Engineering an antibody Fv against a bacterial sensor kinase

A site made of helices and their connecting loops poses a mixed chemical problem. Nonpolar side chains offer surface to bury, but charged groups and exposed backbone lie among them, and a binder that displaces their water must supply suitable partners. The target here, which presents such a site, is a bacterial two-component system sensor kinase, or possibly one domain of it.

Target sequence: MLCRKLYYNLSKSNWRRKRFRPLRSGGDENAELHASGYYALFVDTVPDDVKRLYTEAATSDFAALAQTAHRLKGVFAMLNLVPGKQLCETLEHRIREKDAPGIEKYISDIDAYVKSLL

Starting Fv: VH: EVQLVESGAEVKKPGASVKVSCKASGYNLNFLLIHWVRQAPGQRLEWMGWILFGFGTTKYSQKFQDRVTITRDTSASTAYMELSSLRSEDTAIYYCARVRIDYDSDSGRYTSIPFAYWGQGTLVTVSS VL: QSALTQPASVSGSPGQSITISCTGTSSDIGSYDSVSWFQQHPGKAPKLMLYDVSKRPSGVSSRFSGSKSGNTASLTISGLQAEDEADYYCSSKADNYTYVFGGGTKLTVL

All structures and outcomes below are computed predictions, untested by experiment. Numbering runs sequentially along each chain and follows no antibody convention. Binder residues are labelled heavy or light, and each mutant is compared with its parent, the best design so far.

1. The mutant combines heavy Y103->D, heavy S112->D and light Y97->N. In the parent, heavy Y103 rests on target K98, heavy S112 hydrogen-bonds through its backbone to target S60, and light Y97 lies against target T59 and D61, hydrogen-bonding to the latter. Due to these substitutions, the predicted interaction is severely undermined. No reliable pose emerges, so the loss cannot be traced to any one change.

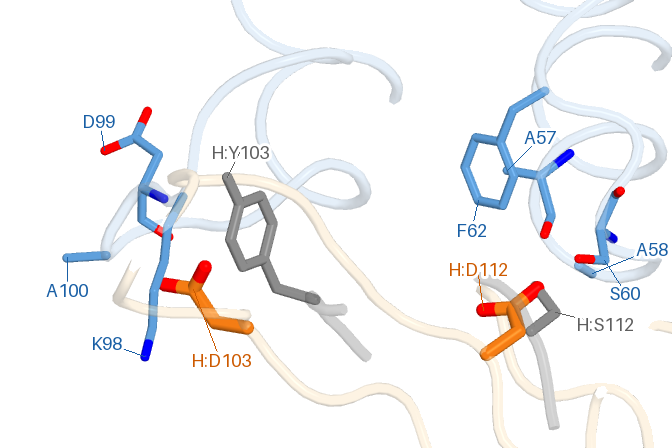
Heavy S112->D and Y103->D are overlaid on the parent's pose near target S60 and K98, with old side chains gray, new ones orange and target residues blue. Only one of the repeated predictions is pictured each time, with dashes for its possible hydrogen bonds; only those that persist from model to model count as bonds in the text.

2. The substitutions are heavy F31->H, T111->M and S112->L. Heavy F31 sits among target Y54, A57, E104 and I107, heavy T111 grazes target S60 and F62, and heavy S112 contacts target S60. Taken together, they appear to disfavor predicted binding strongly. The mutant cannot be placed with confidence; a more polar ring or added bulk in the loop could be responsible.

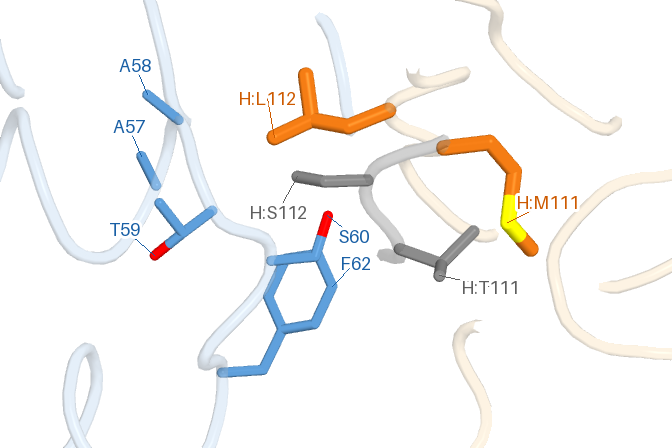
Heavy S112->L and T111->M are shown beside target A58, S60 and F62.

3. Heavy F31->N, Y103->V and S112->V replace the ring against target Y54 and I107, the ring on target K98 and the serine at target S60. Judged against the parent, this mutant's modelled hold is far looser. Its contacts are uncertain, though removing two aromatic rings plausibly costs buried surface.

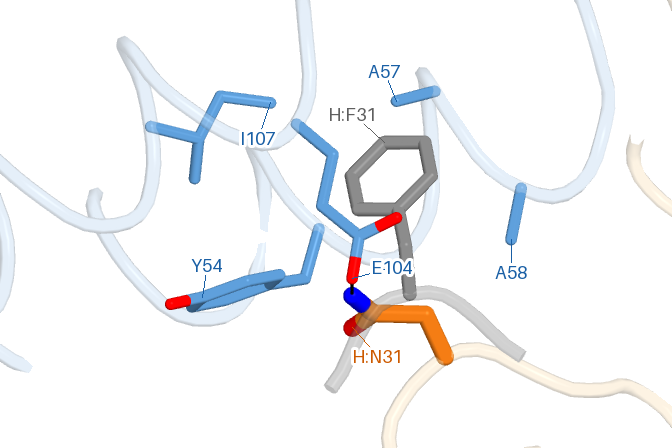
Heavy F31->N is shown among target Y54, A57, E104 and I107.

4. Heavy W50->T changes a CDR-H2 tryptophan that covers target T55 and T59. When binding is computed, the result is a large loss relative to the parent. No dependable pose remains. This single substitution isolates the position, and threonine is probably too small to replace the broad face of the indole.

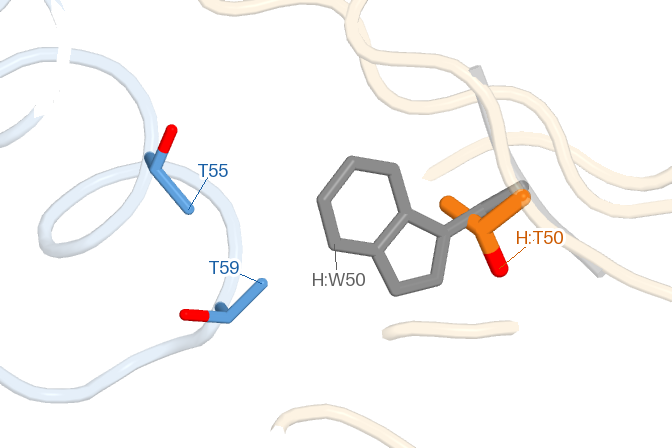
Heavy W50->T is overlaid on the parent's pose beside target T55 and T59.

5. Heavy T57->Y enlarges a CDR-H2 residue that only brushes target K51. After this substitution, the binder is expected to show a loss in affinity relative to the parent. The mutant's placement is uncertain, so contacts do not explain the result; a bulky ring may simply fit this edge poorly.

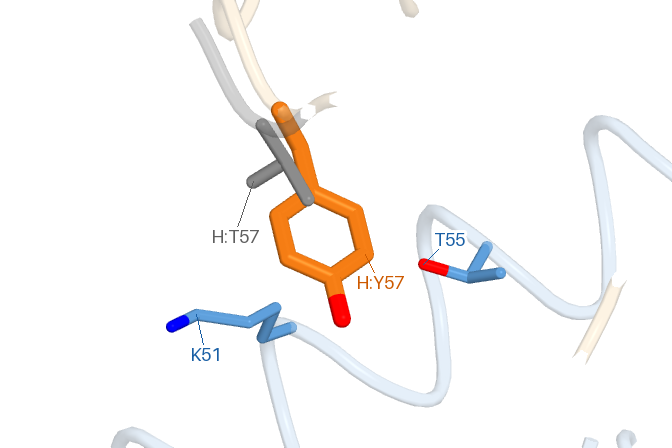
Heavy T57->Y appears with target K51 and T55.

6. Heavy L33->K puts a charged side chain in CDR-H1, where leucine rests against target A58. It seems that this substitution, placed in the parent, is highly unfavorable to predicted binding. No convincing complex is found. Alanine's methyl group cannot compensate a charge, so the cost of stripping water from lysine is a likely cause.

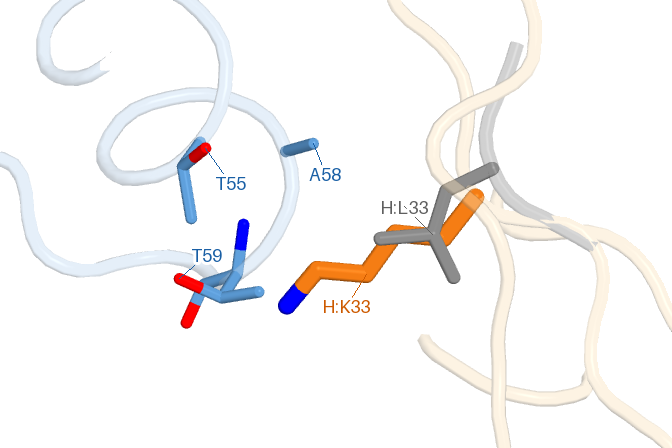
Heavy L33->K is overlaid on the parent's pose near target T55, A58 and T59.

7. Heavy F31->Y, T57->S and S112->N alter the ring beside target Y54 and I107, the slight contact with target K51 and the serine at target S60. Due to these substitutions, the modelled interaction is greatly undermined. There is no trustworthy pose to identify the cause, but chemically modest changes evidently need not be harmless in combination.

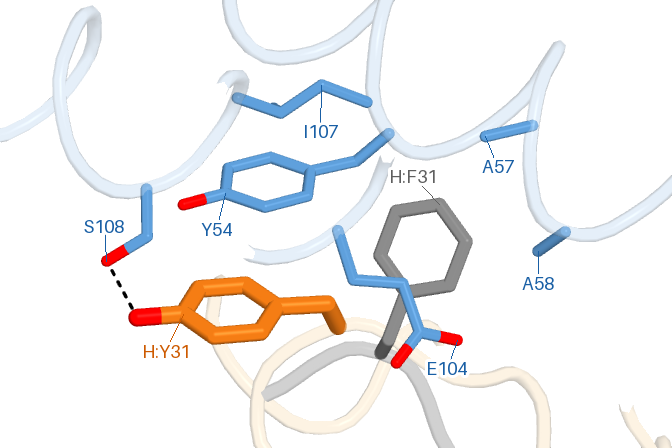
Heavy F31->Y appears among target Y54, A57, E104 and I107.

8. Heavy V99->N introduces an amide into CDR-H3, where valine makes only glancing contact with target A58. Taken on its own, it appears to favor predicted binding strongly, and the mutant becomes the parent. The asparagine likewise only skims target A58. Elsewhere, heavy Y103 gains a hydrogen bond to target E104, while heavy S112 loses its packing against target S60 but keeps the backbone hydrogen bond. Direct contact does not explain the gain, which may come from a change in how the loop settles.

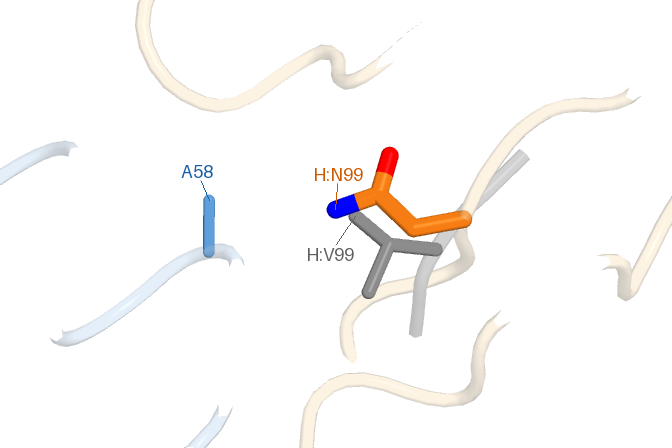
Heavy V99->N is shown beside target A58.

9. The mutant carries heavy F31->W, heavy L52->N and light Y97->R. Heavy F31 and L52 both lean on target Y54, the leucine also meets target T55, and light Y97 hydrogen-bonds to target D61. Judged against the parent, the predicted hold is much looser. With no credible pose, crowding by tryptophan, loss of leucine's nonpolar surface and a poorly accommodated arginine all remain possible causes.

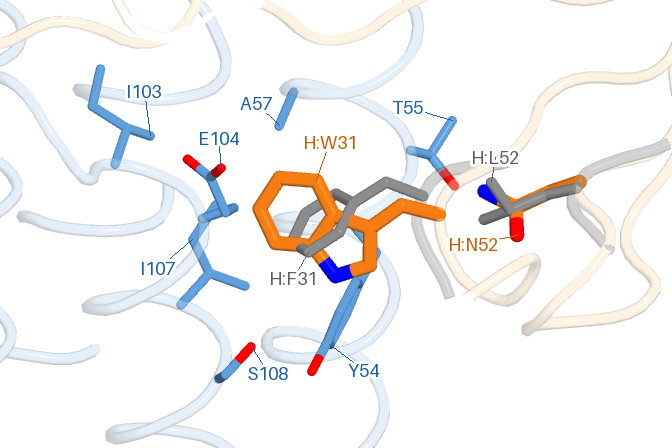
Heavy F31->W and L52->N are overlaid on the parent's pose near target Y54, T55 and I107.

10. Heavy R109->T removes a positive CDR-H3 side chain that scarcely reaches target K98. When binding is computed, the result is approximate parity with the parent, which is retained. Threonine makes no persistent target contact, and heavy Y103 loses its hydrogen bond to target E104. This suggests that neither the arginine nor that bond contributes much, and that the bond alone is unlikely to explain the gain in mutant 8.

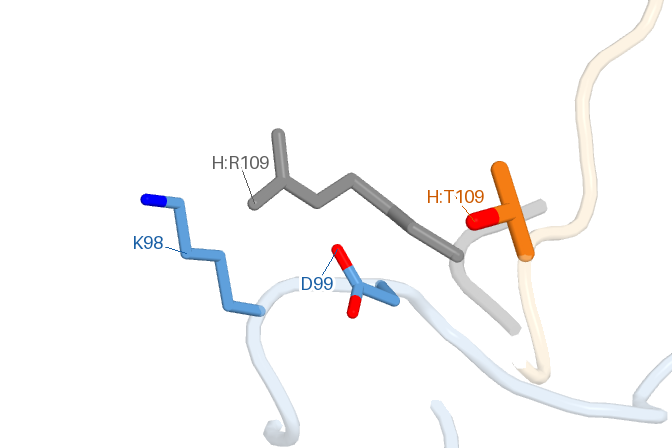
Heavy R109->T appears with target K98 and D99.

11. Heavy L33->W, G108->E and Y110->R come together. In this parent, heavy L33 brushes target A58 and T59, and heavy G108 grazes target A100 and P101. Heavy Y110 nestles against target A57, F62 and I103 and hydrogen-bonds to that alanine's backbone. After these substitutions, the binder is expected to show a large loss in affinity. The pose is unresolved; exchanging an aromatic ring for a charge on a nonpolar patch is one plausible contributor.

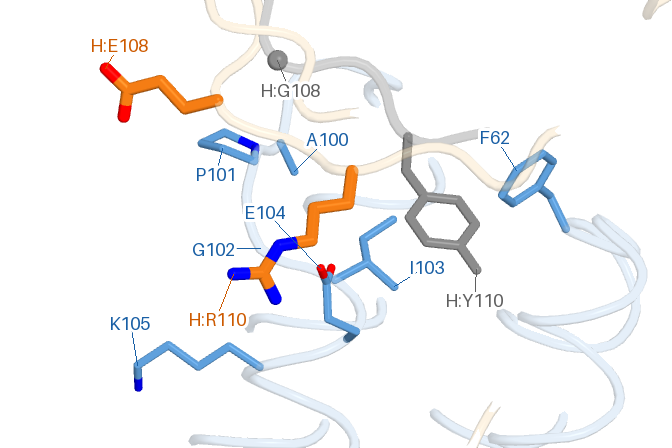
Heavy Y110->R and G108->E are overlaid on the parent's pose near target F62, P101 and I103.

12. The substitutions are heavy F31->I, Y103->V and S112->T. Heavy F31 has its original neighbors, while heavy Y103 now lies along target P101, G102 and E104, hydrogen-bonding to the glutamate and to the target I103 backbone. Heavy S112 hydrogen-bonds to target A58 and S60. It seems that this set is very unfavorable to modelled binding. No firm pose results, and the loss may reflect both missing rings and disrupted hydrogen bonds.

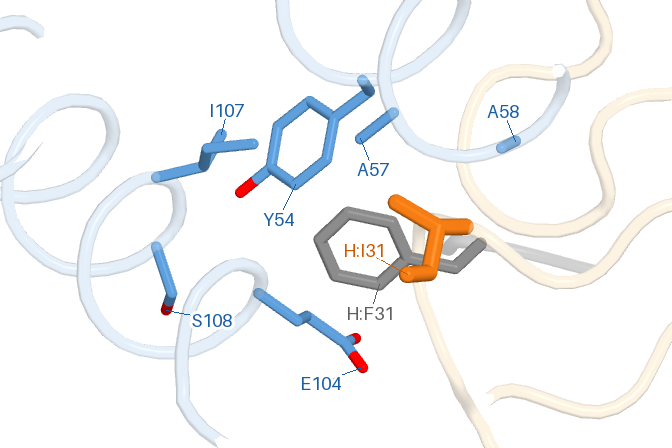
Heavy F31->I is shown among target Y54, A57, E104 and I107.

13. Heavy G108->E and R109->D accompany light K93->V. The two heavy residues lightly touch the target around K98 to P101, and light K93, in CDR-L3, hydrogen-bonds to the backbone of target T59 and S60. Due to these substitutions, the predicted interaction is sharply undermined. New contacts cannot be assigned. Valine cannot make lysine's side-chain bonds, and the added carboxylates may be repelled by target D99, but neither effect is isolated.

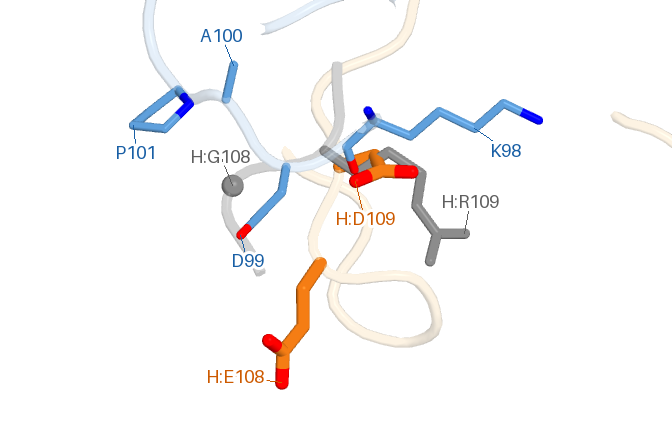
Heavy R109->D and G108->E are overlaid on the parent's pose beside target K98, D99, A100 and P101.

14. Heavy F31->L and L52->F swap the side chains at two positions touching target Y54, while light Y99->S removes a ring that grazes target T59. Taken together, they appear to disfavor computed binding strongly. The complex has no reliable geometry. Both heavy positions stay nonpolar, so shape may matter there, although the light substitution could also account for the loss.

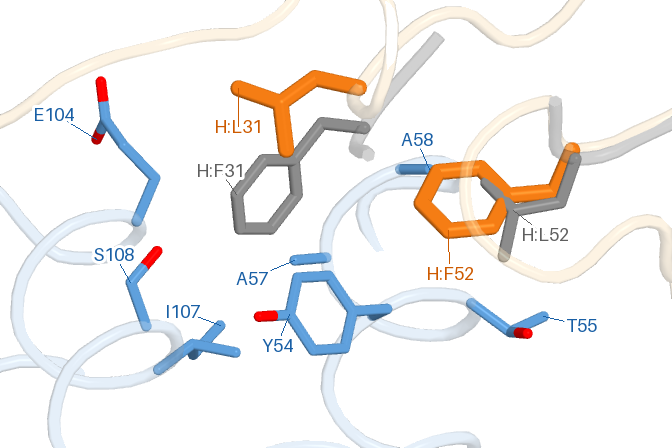
Heavy F31->L and L52->F appear with target Y54, T55 and I107.

15. The mutant combines heavy F53->L, heavy Y103->D and light Y97->N. Heavy F53 has no lasting target contact, heavy Y103 lies along target P101 to E104, and light Y97 meets target T59 and D61. Judged against the parent, the predicted hold is firmer, and all three substitutions are carried forward. Heavy L53 still makes no steady contact. Heavy D103 hydrogen-bonds to the backbone of target G102, I103 and E104, where a helix begins. A carboxylate suits the free backbone NH groups of a first helical turn, which may outweigh the like charge of nearby target E104. Light N97 hydrogen-bonds to both target T59 and D61. Heavy L33 and W50 also gain packing against target T59, and heavy I101 against target E104. No single substitution can take the credit. Two of them also occur in mutant 1, so that loss may reflect heavy S112->D or the absence of heavy N99 or L53.

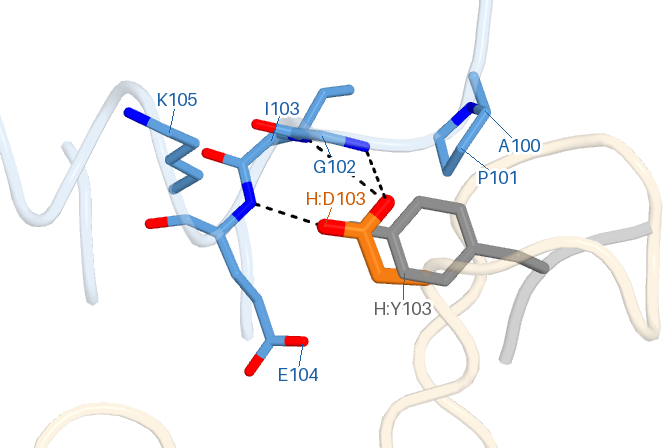
Heavy Y103->D is shown with target P101, G102, I103 and E104.

16. Heavy F31->V and Y110->W accompany light N97->F. Heavy F31 contacts target Y54, A57, E104 and I107, heavy Y110 covers target A57, F62 and I103, and light N97 hydrogen-bonds to target T59 and D61. When binding is computed, the result is a loss relative to the parent. Heavy W110 keeps the tyrosine's contacts, adding packing on target E104 and a backbone hydrogen bond with target D99. However, heavy V31 reaches only target E104, and light F97 lies against target T55, E56, D61 and A64 without hydrogen bonds. Heavy L33 and W50 lose their packing on target T59, as heavy L52 does on target T55. These losses probably outweigh anything the tryptophan adds.

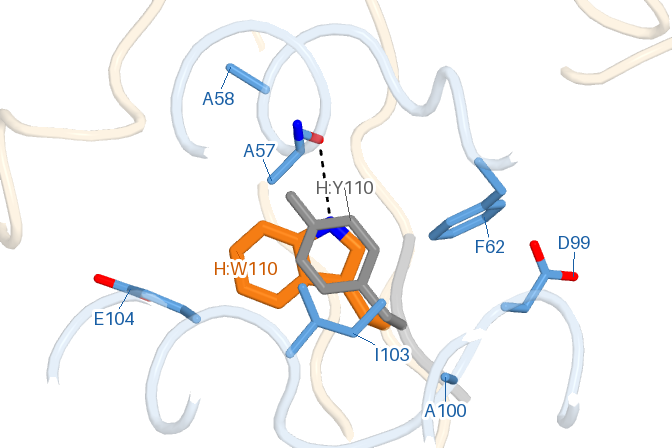
Heavy Y110->W appears with target A57, F62, D99, I103 and E104.

The best design overall is mutant 15, which carries heavy F53->L, V99->N and Y103->D together with light Y97->N. Its interface is modelled with confidence, and it is predicted to bind far better than the starting Fv.

Final Fv: VH: EVQLVESGAEVKKPGASVKVSCKASGYNLNFLLIHWVRQAPGQRLEWMGWILLGFGTTKYSQKFQDRVTITRDTSASTAYMELSSLRSEDTAIYYCARNRIDDDSDSGRYTSIPFAYWGQGTLVTVSS VL: QSALTQPASVSGSPGQSITISCTGTSSDIGSYDSVSWFQQHPGKAPKLMLYDVSKRPSGVSSRFSGSKSGNTASLTISGLQAEDEADYYCSSKADNNTYVFGGGTKLTVL

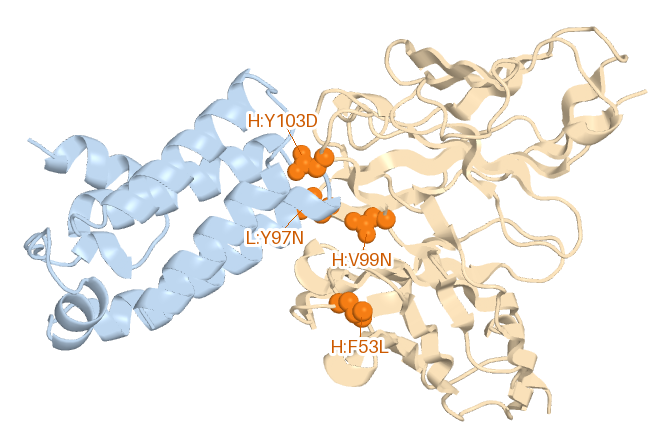
The final complex is shown with the target pale blue, the binder pale orange and the side chains that differ from the start as orange spheres.

The predictions favor a binder that covers the target helix from K51 to T59 with fitted nonpolar side chains: aromatic rings at heavy F31, W50 and F55, and leucines at heavy L33 and L52. Heavy Y110 extends this cover to target F62 and I103. At the target's loops, they favor polar partners, largely for the backbone. Heavy D103 caps the helix beginning near target G102, while heavy S112, light K93 and light N97 supply hydrogen bonds along target A58 to D61. Asparagine at heavy position 99 gives the only predicted gain traced to a single substitution, apparently by an indirect route.

The clearest things to avoid, according to the predictions, are shrinking heavy W50 to threonine, placing lysine at heavy position 33 and enlarging heavy T57 to tyrosine. Every mutant that replaces heavy F31 or S112 also fares worse, although always with other substitutions present, so the cautious choice is to keep the phenyl ring and the small hydroxyl side chain.